# Swapping residues in a nanobody against ThiS

The target is the thiamine biosynthesis protein ThiS from Pseudomonadota.

Target sequence: MRVIFKLYASLGQYLPAEAEDHQVALKVAEGTSPAQLLEQQGVPQAEVHLVLVNGVFIPPGQRNQPLTEGDELAVWPAVAGG

Starting nanobody, numbered sequentially along the chain: DVQLVESGGGLVQPGGSLRLSCAASGRTSSSLQMGWFRQAPGKEREFIGAIILEYDTTYYALSEKGRFTISRDNSKNTLYLQMNSLRPEDTAVYYCAASTEYSYLPEDYDYWGQGTLVTVSS

In silico complex, binder last:
């Protein structure tokens, strides 16, 4: 399945080189969750604070629920960084 | 400092709609987010949703059922909360708040308005 992966603020450092405008389209296995995708992309858990799926905040305890085709996953750290 | 003033609260019948406004003034350039919270009598302050100012990104609490929409004025000095299909359980004091962090937690918001009361009752 395809998802749009977006990293903002200091997390932008973990985007692949082909990313544009804070985002990249990724092809992932069916049933991949936000937590799994972040791990696969090498984003440290300690730096993850806001996790949004299609504009809905996903609490830490619900980040193992699977994504669906065409979902937008957007992630911010706690602070803007420096 | 940032000053926030809510308006637009009042009495509305179940099924009705209401738009709340939050006028922001002062040193707003240091804020990363503006958000809406509400507090019913005897309950904890509840996050509704927020806008991340730099990216113009709105987002909502998971518990939100899609009845509320956050927007802001082109001037970027006024935040709105459009509330539709209101129910008696939406009765609360609604607060506008601003934060220098990306957070959904009330303790991470530095500036608060006075609140505006919304009562949903026949």
């Amino acid at each position: 399945m395809r998802v749009i992966f977006k990293l903002y603020a200091s997390l932008g450092q973990y985007l692949p080189a082909e990313a544009e405008d804070h985002q990249v389209a990724l092809k992932v296995a069916e049933g991949t969750s936000p937590a799994q995708l972040l791990e696969q992309q090498g984003v440290p858990q300690a730096e993850v604070h806001l996790v949004l799926v299609n504009g809905v905040f996903i609490p830490p305890g619900q980040r193992n629920q699977p994504l669906t085709e065409g979902d937008e996953l957007a992630v911010w750290p706690a602070v803007a960084g420096g | 400092d940032v000053q926030l003033v809510e308006s637009g609260g009042g009495l509305v019948q179940p099924g009705g709609s209401l738009r709340l406004s939050c006028a922001a003034s002062g040193r707003t350039s240091s804020s990363l987010q503006m958000g809406w919270f509400r507090q019913a009598p005897g309950k904890e302050r509840e996050f509704i949703g927020a806008i991340i100012l730099e990216y113009d990104t709105t987002y909502y609490a998971l518990s939100e059922k899609g009845r509320f929409t956050i927007s802001r004025d082109n001037s970027k000095n006024t935040l709105y909360l459009q509330m539709n299909s209101l129910r008696p359980e939406d009765t609360a004091v609604y607060y506008c708040a601003a934060s220098t962090e990306y957070s959904y937690l009330p303790e991470d918001y530095d500036y608060w308005g006075q609140g505006t009361l919304v009562t949903v009752s026949s």

All structures and binding changes here are computed predictions, unconfirmed by measurement.

## Trial 1: Met34Leu and Thr57Ile

What do Met34Leu in the binder's CDR1 loop and Thr57Ile in CDR2 do?

Prediction: Predicted affinity increases. Thr57 rests against target Trp76, while Ile57 also reaches target Tyr8, and its hydrocarbon side chain plausibly suits these rings better. Position 34 makes no lasting target contact either way, though its contribution cannot be separated. Both swaps enter the parent sequence, the best design so far.

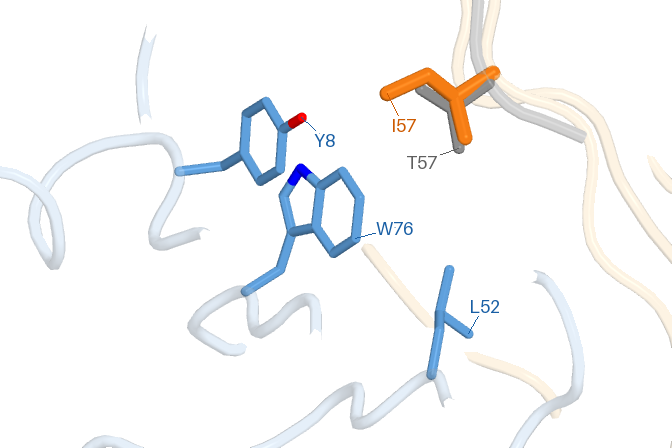
Thr57Ile with target Tyr8, Leu52 and Trp76, showing the old side chain in gray, the new in orange and target residues in blue. Here and below, any dashes link polar atoms that lie close in one sampled model; only those that persist from model to model count as bonds in the text.

## Trial 2: Thr58Ala, Glu101Phe and Tyr104His

How does the parent sequence respond to Thr58Ala plus the CDR3 swaps Glu101Phe and Tyr104His?

Prediction: Modelled affinity increases. Glu101 only grazes target Ala78 and Val79, whereas Phe101 settles against Val79, possibly a better nonpolar match. Position 58 still skims target Gly55, and 104 still meets target Phe57. All three swaps carry forward.

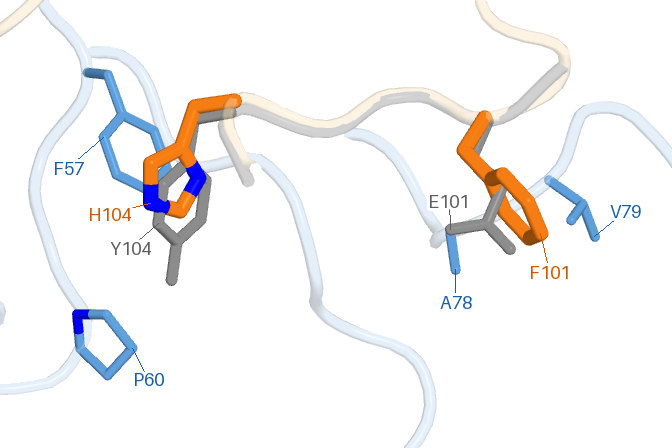
Tyr104His and Glu101Phe with target Phe57, Pro60, Ala78 and Val79.

## Trial 3: Ser29Phe, Phe101Glu and His104Tyr

What follows from Ser29Phe, Phe101Glu and His104Tyr?

Prediction: Predicted affinity decreases sharply. Glutamate only brushes target Ala78 and Val79, so losing phenylalanine's packing may matter. Tyr104 keeps the contact with target Phe57, and position 29 in CDR1 has no steady partner before or after. The parent sequence stays.

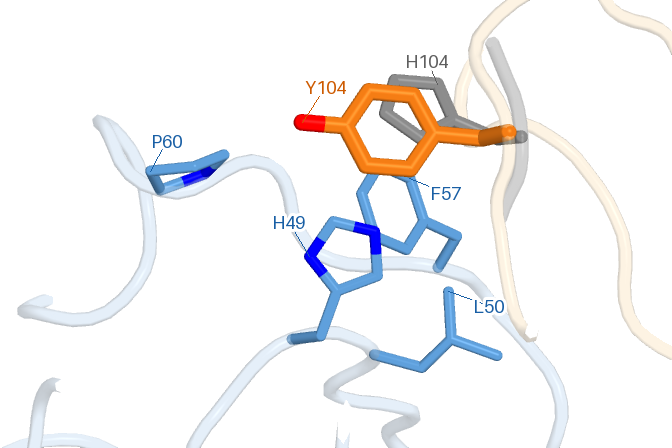
His104Tyr with target His49, Leu50, Phe57 and Pro60.

## Trial 4: Ser31Leu, Leu105Ala and Pro106Ala

What happens with Ser31Leu in CDR1 and Leu105Ala and Pro106Ala in CDR3?

Prediction: The swaps increase predicted affinity. None of these positions steadily touches the target before or after, and binder Tyr102 loses its backbone hydrogen bond to target His49, so the contacts do not explain the gain. All three join the parent sequence.

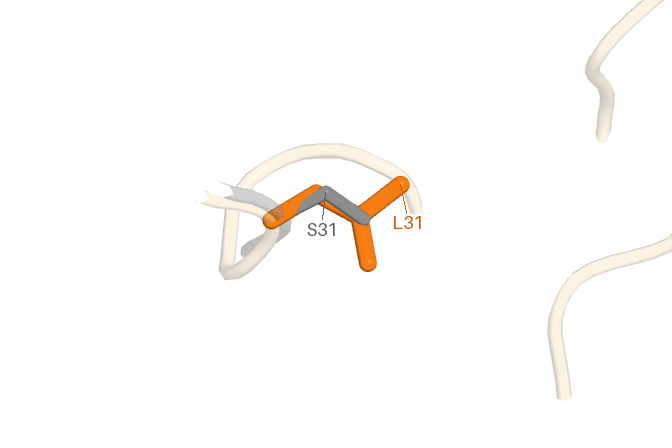
Ser31Leu, with no target residue near enough to draw.

## Trial 5: Leu32Ala, Gln33Glu and Tyr102Arg

How do Leu32Ala, Gln33Glu and Tyr102Arg fare?

Prediction: There is a large decrease in predicted affinity. In CDR3, Tyr102 lies against target Ala9, Leu50 and the stretch from Trp76 to Ala80, with a backbone hydrogen bond to Ala78. Arginine forms other hydrogen bonds but retains packing only with Leu50 and Trp76.

In CDR1, Ala32 gives up most of leucine's contact with target Val79 and Ala80, while position 33 still grazes target Leu50. Lost nonpolar packing probably outweighs the new bonds. The swaps are dropped.

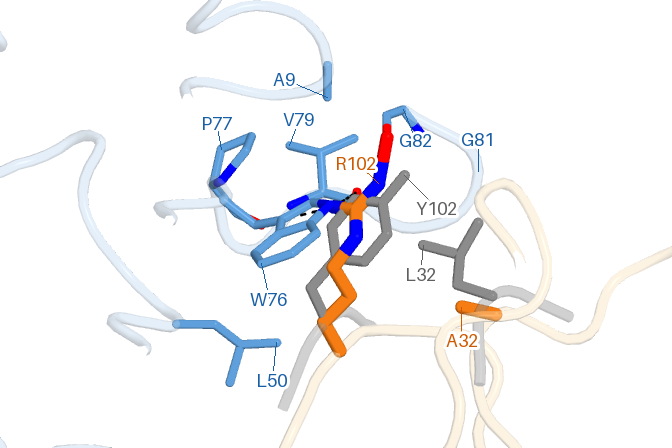
Tyr102Arg and Leu32Ala with target Ala9, Leu50, Trp76, Pro77 and Val79.

## Trial 6: Asp56Gly, Phe101Asp and His104Tyr

Where do Asp56Gly, Phe101Asp and His104Tyr lead?

Prediction: Computed affinity decreases greatly. Asp101 touches target Val79 and hydrogen-bonds to its backbone, but its neighbours appear to pay for this. Binder Leu32 loses target Ala80, and binder Tyr102 loses its packing and backbone bond with target Ala78, though it regains the His49 bond. Position 56 remains without steady contact, and 104 stays on target Phe57. Nothing carries forward.

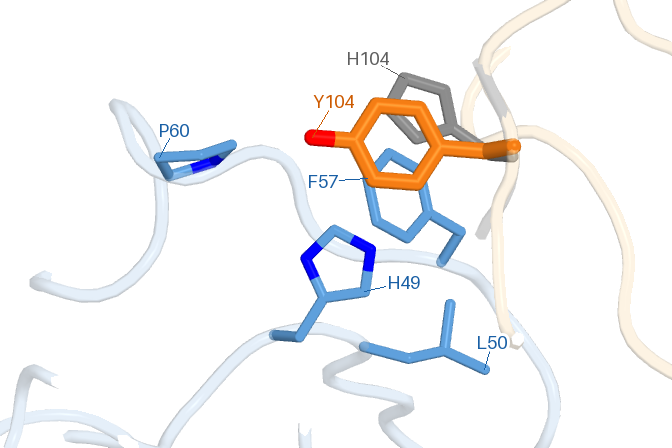
His104Tyr beside target His49, Leu50, Phe57 and Pro60.

## Trial 7: Tyr55Phe, Ala58Asn and Ser103Leu

What is the effect of Tyr55Phe, Ala58Asn and Ser103Leu?

Prediction: Predicted affinity decreases steeply. Lacking tyrosine's hydroxyl, Phe55 in CDR2 loses the hydrogen bond to the backbone of target Ala9. It keeps target Tyr8 but trades Trp76 for His22. Leu103 gains packing against target His49 and Ala78, while Asn58 remains peripheral.

Binder Tyr102 also loses target Ala9 and Pro77, and binder Leu32 loses target Val79, suggesting a wider disturbance. The parent sequence stands.

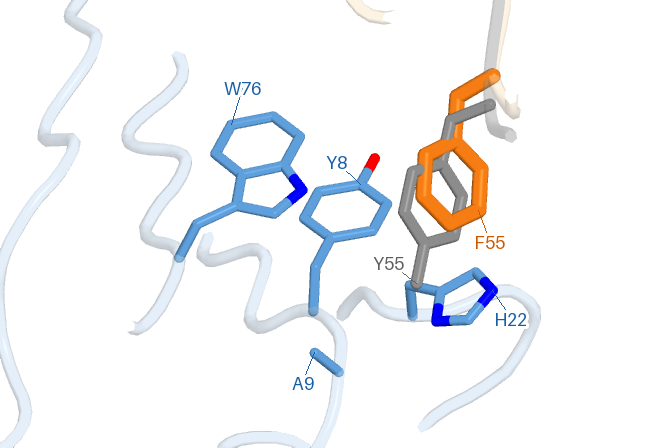
Tyr55Phe with target Tyr8, Ala9, His22 and Trp76.

## Trial 8: Ile57Lys and Tyr59Lys

What comes of Ile57Lys and Tyr59Lys in CDR2?

Prediction: Predicted affinity decreases by a wide margin. In the parent sequence, Ile57 meets target Tyr8 and Trp76, and Tyr59 covers target Leu50, Leu52, Gly55 and Phe57. Charges probably suit this largely nonpolar surface poorly, but the variant cannot be placed reliably, so its contacts are unknown. It is set aside.

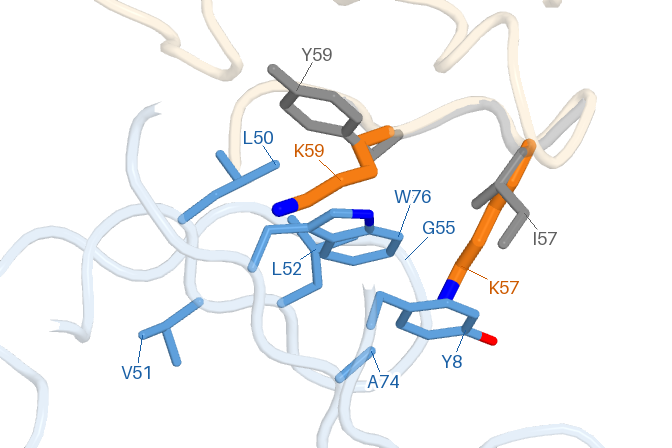
Tyr59Lys and Ile57Lys, laid onto the parent sequence's pose, with target Tyr8, Leu50, Leu52, Gly55 and Trp76.

## Trial 9: Tyr59Asn and Ser103Tyr

How does pairing Tyr59Asn with Ser103Tyr turn out?

Prediction: A large decrease in modelled affinity follows. Small, polar asparagine probably cannot cover the patch beneath binder Tyr59, and tyrosine adds bulk where Ser103 only skims target His49. No dependable binding arrangement emerges to test either idea. Neither swap is kept.

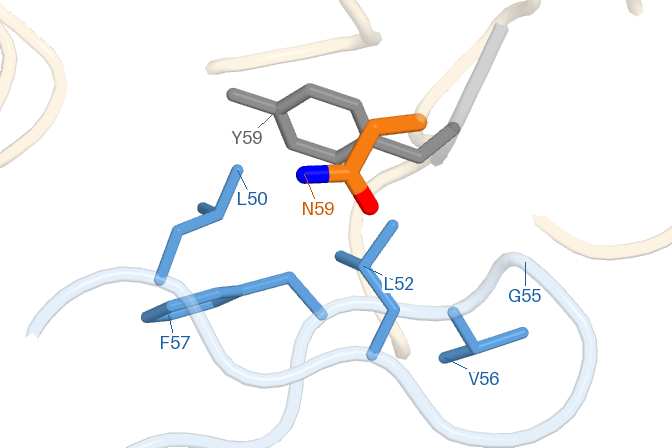
Tyr59Asn, overlaid on the parent sequence's pose, with target Leu50, Leu52, Gly55, Val56 and Phe57.

## Trial 10: Ser103Thr and His104Phe

What do Ser103Thr and His104Phe change?

Prediction: Predicted affinity decreases. Position 103 still brushes target His49, 104 still leans on target Phe57, and binder Tyr102 regains its backbone bond to His49. These contacts leave the decrease unexplained. The parent sequence is retained.

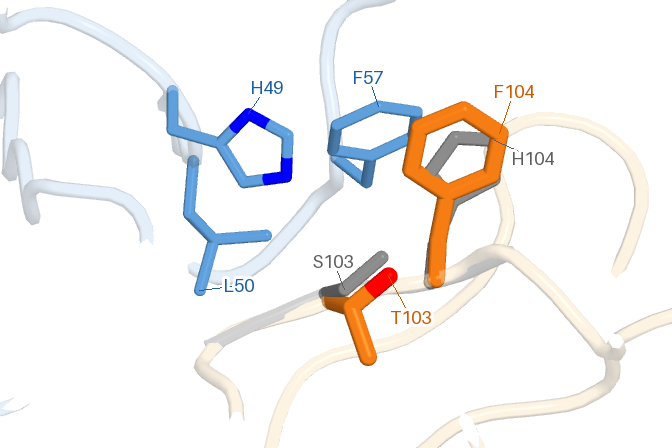
His104Phe and Ser103Thr with target His49, Leu50 and Phe57.

## Trial 11: Ile57Val and Tyr59Glu

What results from Ile57Val with Tyr59Glu?

Prediction: Expected affinity decreases sharply. Valine shortens the side chain facing target Tyr8 and Trp76, and glutamate puts a charge where tyrosine covered target Leu50 and Leu52. Either could cost packing, though the variant's placement is too uncertain to tell. Both are discarded.

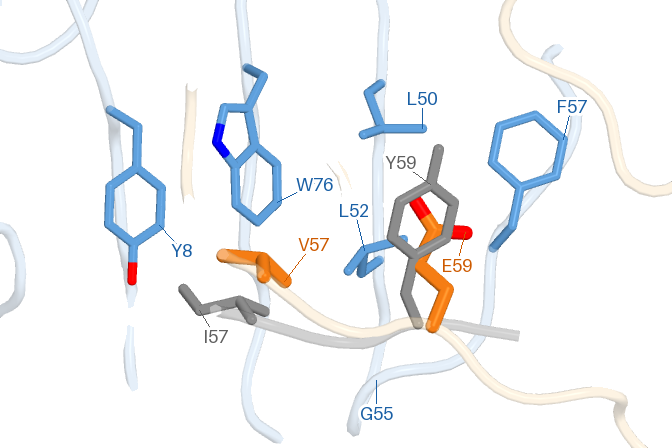
Tyr59Glu and Ile57Val with target Tyr8, Leu50, Leu52, Gly55, Phe57 and Trp76.

## Trial 12: Tyr59Phe and Ser103Asp

How does the design respond to Tyr59Phe and Ser103Asp?

Prediction: The pair decreases predicted affinity. Phe59 keeps tyrosine's packing partners, and Asp103 gains packing and a hydrogen bond with target His49, so the contacts offer no clear cause. The retained ring may explain why the loss is smaller than in the other trials at 59. The parent sequence stays.

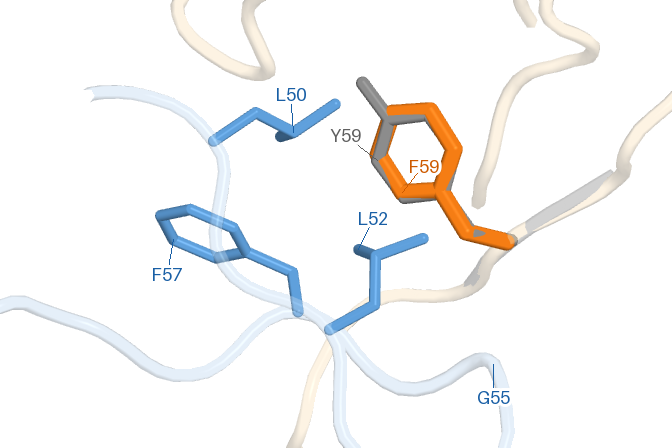
Tyr59Phe with target Leu50, Leu52, Gly55 and Phe57.

## Trial 13: Ile57Asp and His104Ile

What happens when Ile57Asp accompanies His104Ile?

Prediction: Computed affinity decreases markedly. Asp57 loses target Trp76 and hardly reaches Tyr8, suggesting that a short, charged side chain fits these rings poorly. Binder Tyr55 loses its bond to target Ala9, and binder Tyr102 loses target Ala9 and Pro77 while regaining the His49 bond. Ile104 still contacts target Phe57. Neither swap is adopted.

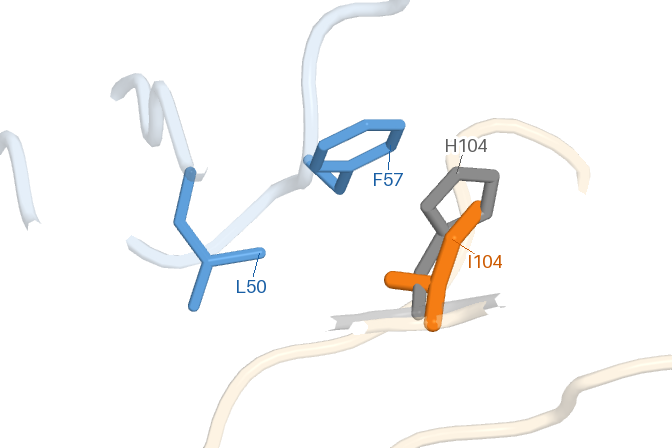
His104Ile with target Leu50 and Phe57.

## Trial 14: Phe101Gln and His104Tyr

How do Phe101Gln and His104Tyr compare with the parent sequence?

Prediction: Predicted affinity decreases. Gln101 only grazes target Ala78 and Val79, and binder Leu32 also loses Val79, while Tyr104 stays against target Phe57. Thinner packing around Val79 is a plausible cause, although Tyr104 may contribute. The swaps are dropped.

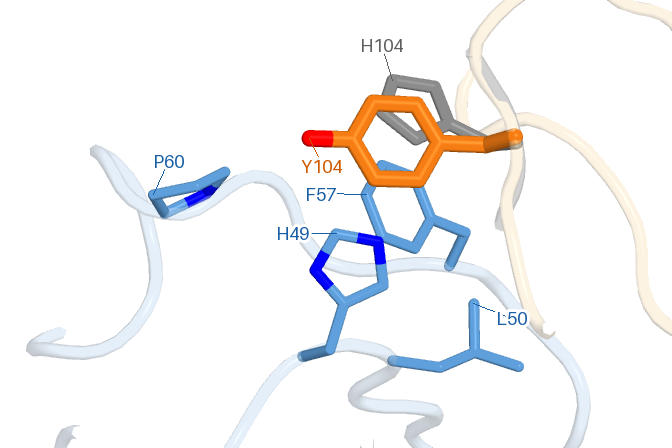
His104Tyr near target His49, Leu50, Phe57 and Pro60.

## Trial 15: Gln33Met, Ala58Phe and His104Ser

What do Gln33Met, Ala58Phe and His104Ser do together?

Prediction: Predicted affinity is essentially unchanged. Met33 loses a faint contact with target Leu50, which binder Ile52 now reaches. Phe58 merely skims target Gly55, as alanine does. Ser104 still meets target Phe57, suggesting that 104 needs no ring, unless the swaps offset one another. The parent sequence remains.

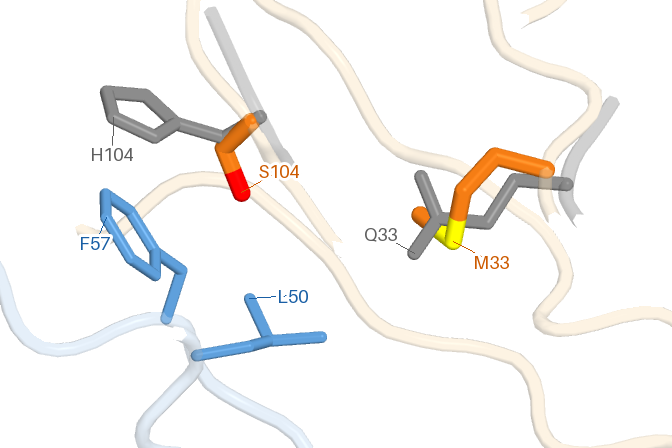
His104Ser and Gln33Met with target Leu50 and Phe57.

## Trial 16: Ile57Thr and His104Tyr

What follows from Ile57Thr and His104Tyr?

Prediction: Modelled affinity decreases greatly. Thr57 loses target Tyr8 and only brushes Trp76, and binder Tyr59 loses target Gly55. Tyr104 keeps target Phe57. The result fits a preference for isoleucine at 57, though neither swap is isolated. Neither is kept.

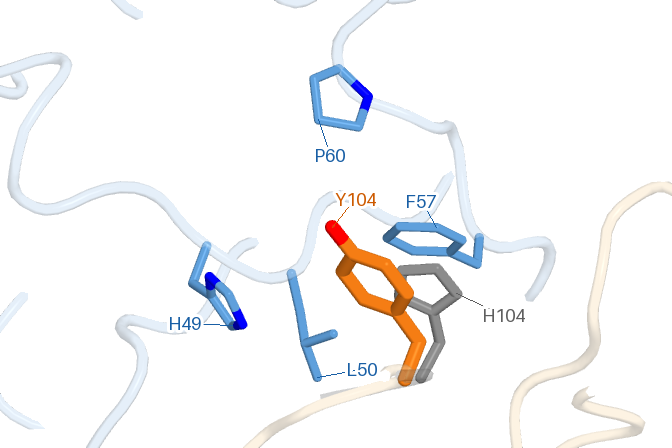
His104Tyr alongside target His49, Leu50, Phe57 and Pro60.

## The final design and what ThiS wants

The best design comes from trial 4 and carries Ser31Leu, Met34Leu, Thr57Ile, Thr58Ala, Glu101Phe, Tyr104His, Leu105Ala and Pro106Ala. Its predicted affinity is far above that of the start, and its interface is modelled with confidence.

Final sequence: DVQLVESGGGLVQPGGSLRLSCAASGRTSSLLQLGWFRQAPGKEREFIGAIILEYDIAYYALSEKGRFTISRDNSKNTLYLQMNSLRPEDTAVYYCAASTFYSHAAEDYDYWGQGTLVTVSS

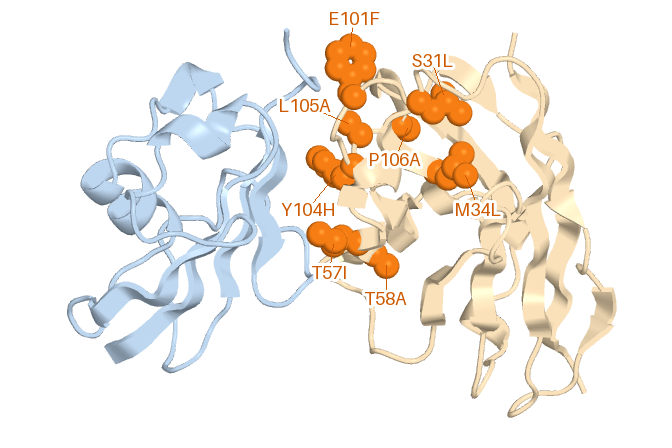
The whole final complex, with the target pale blue, the binder pale orange and side chains that differ from the start as orange spheres.

The predictions favor aromatic and nonpolar coverage, although every trial combines swaps and single-position preferences remain inferences. Binder Tyr102 spans target Ala9, Leu50 and Trp76 through Ala80, supported by binder Leu32 and Phe101 around target Val79. Binder Ile52, Tyr55 and Ile57 gather on target Trp76, with Tyr55 also hydrogen-bonding to target Ala9. Binder Tyr59 lays its ring over target Leu50 and Leu52. In the binder's framework, which is untested, Tyr60 pairs its backbone with target Gly55 and Phe57, and Leu62 meets target Val56 and Pro59.

At binder position 104, the predictions favor histidine, or perhaps serine, over tyrosine, phenylalanine or isoleucine. They argue against charged or smaller polar residues at binder positions 57, 59 and 101, and against trading Tyr102's broad packing for extra hydrogen bonds.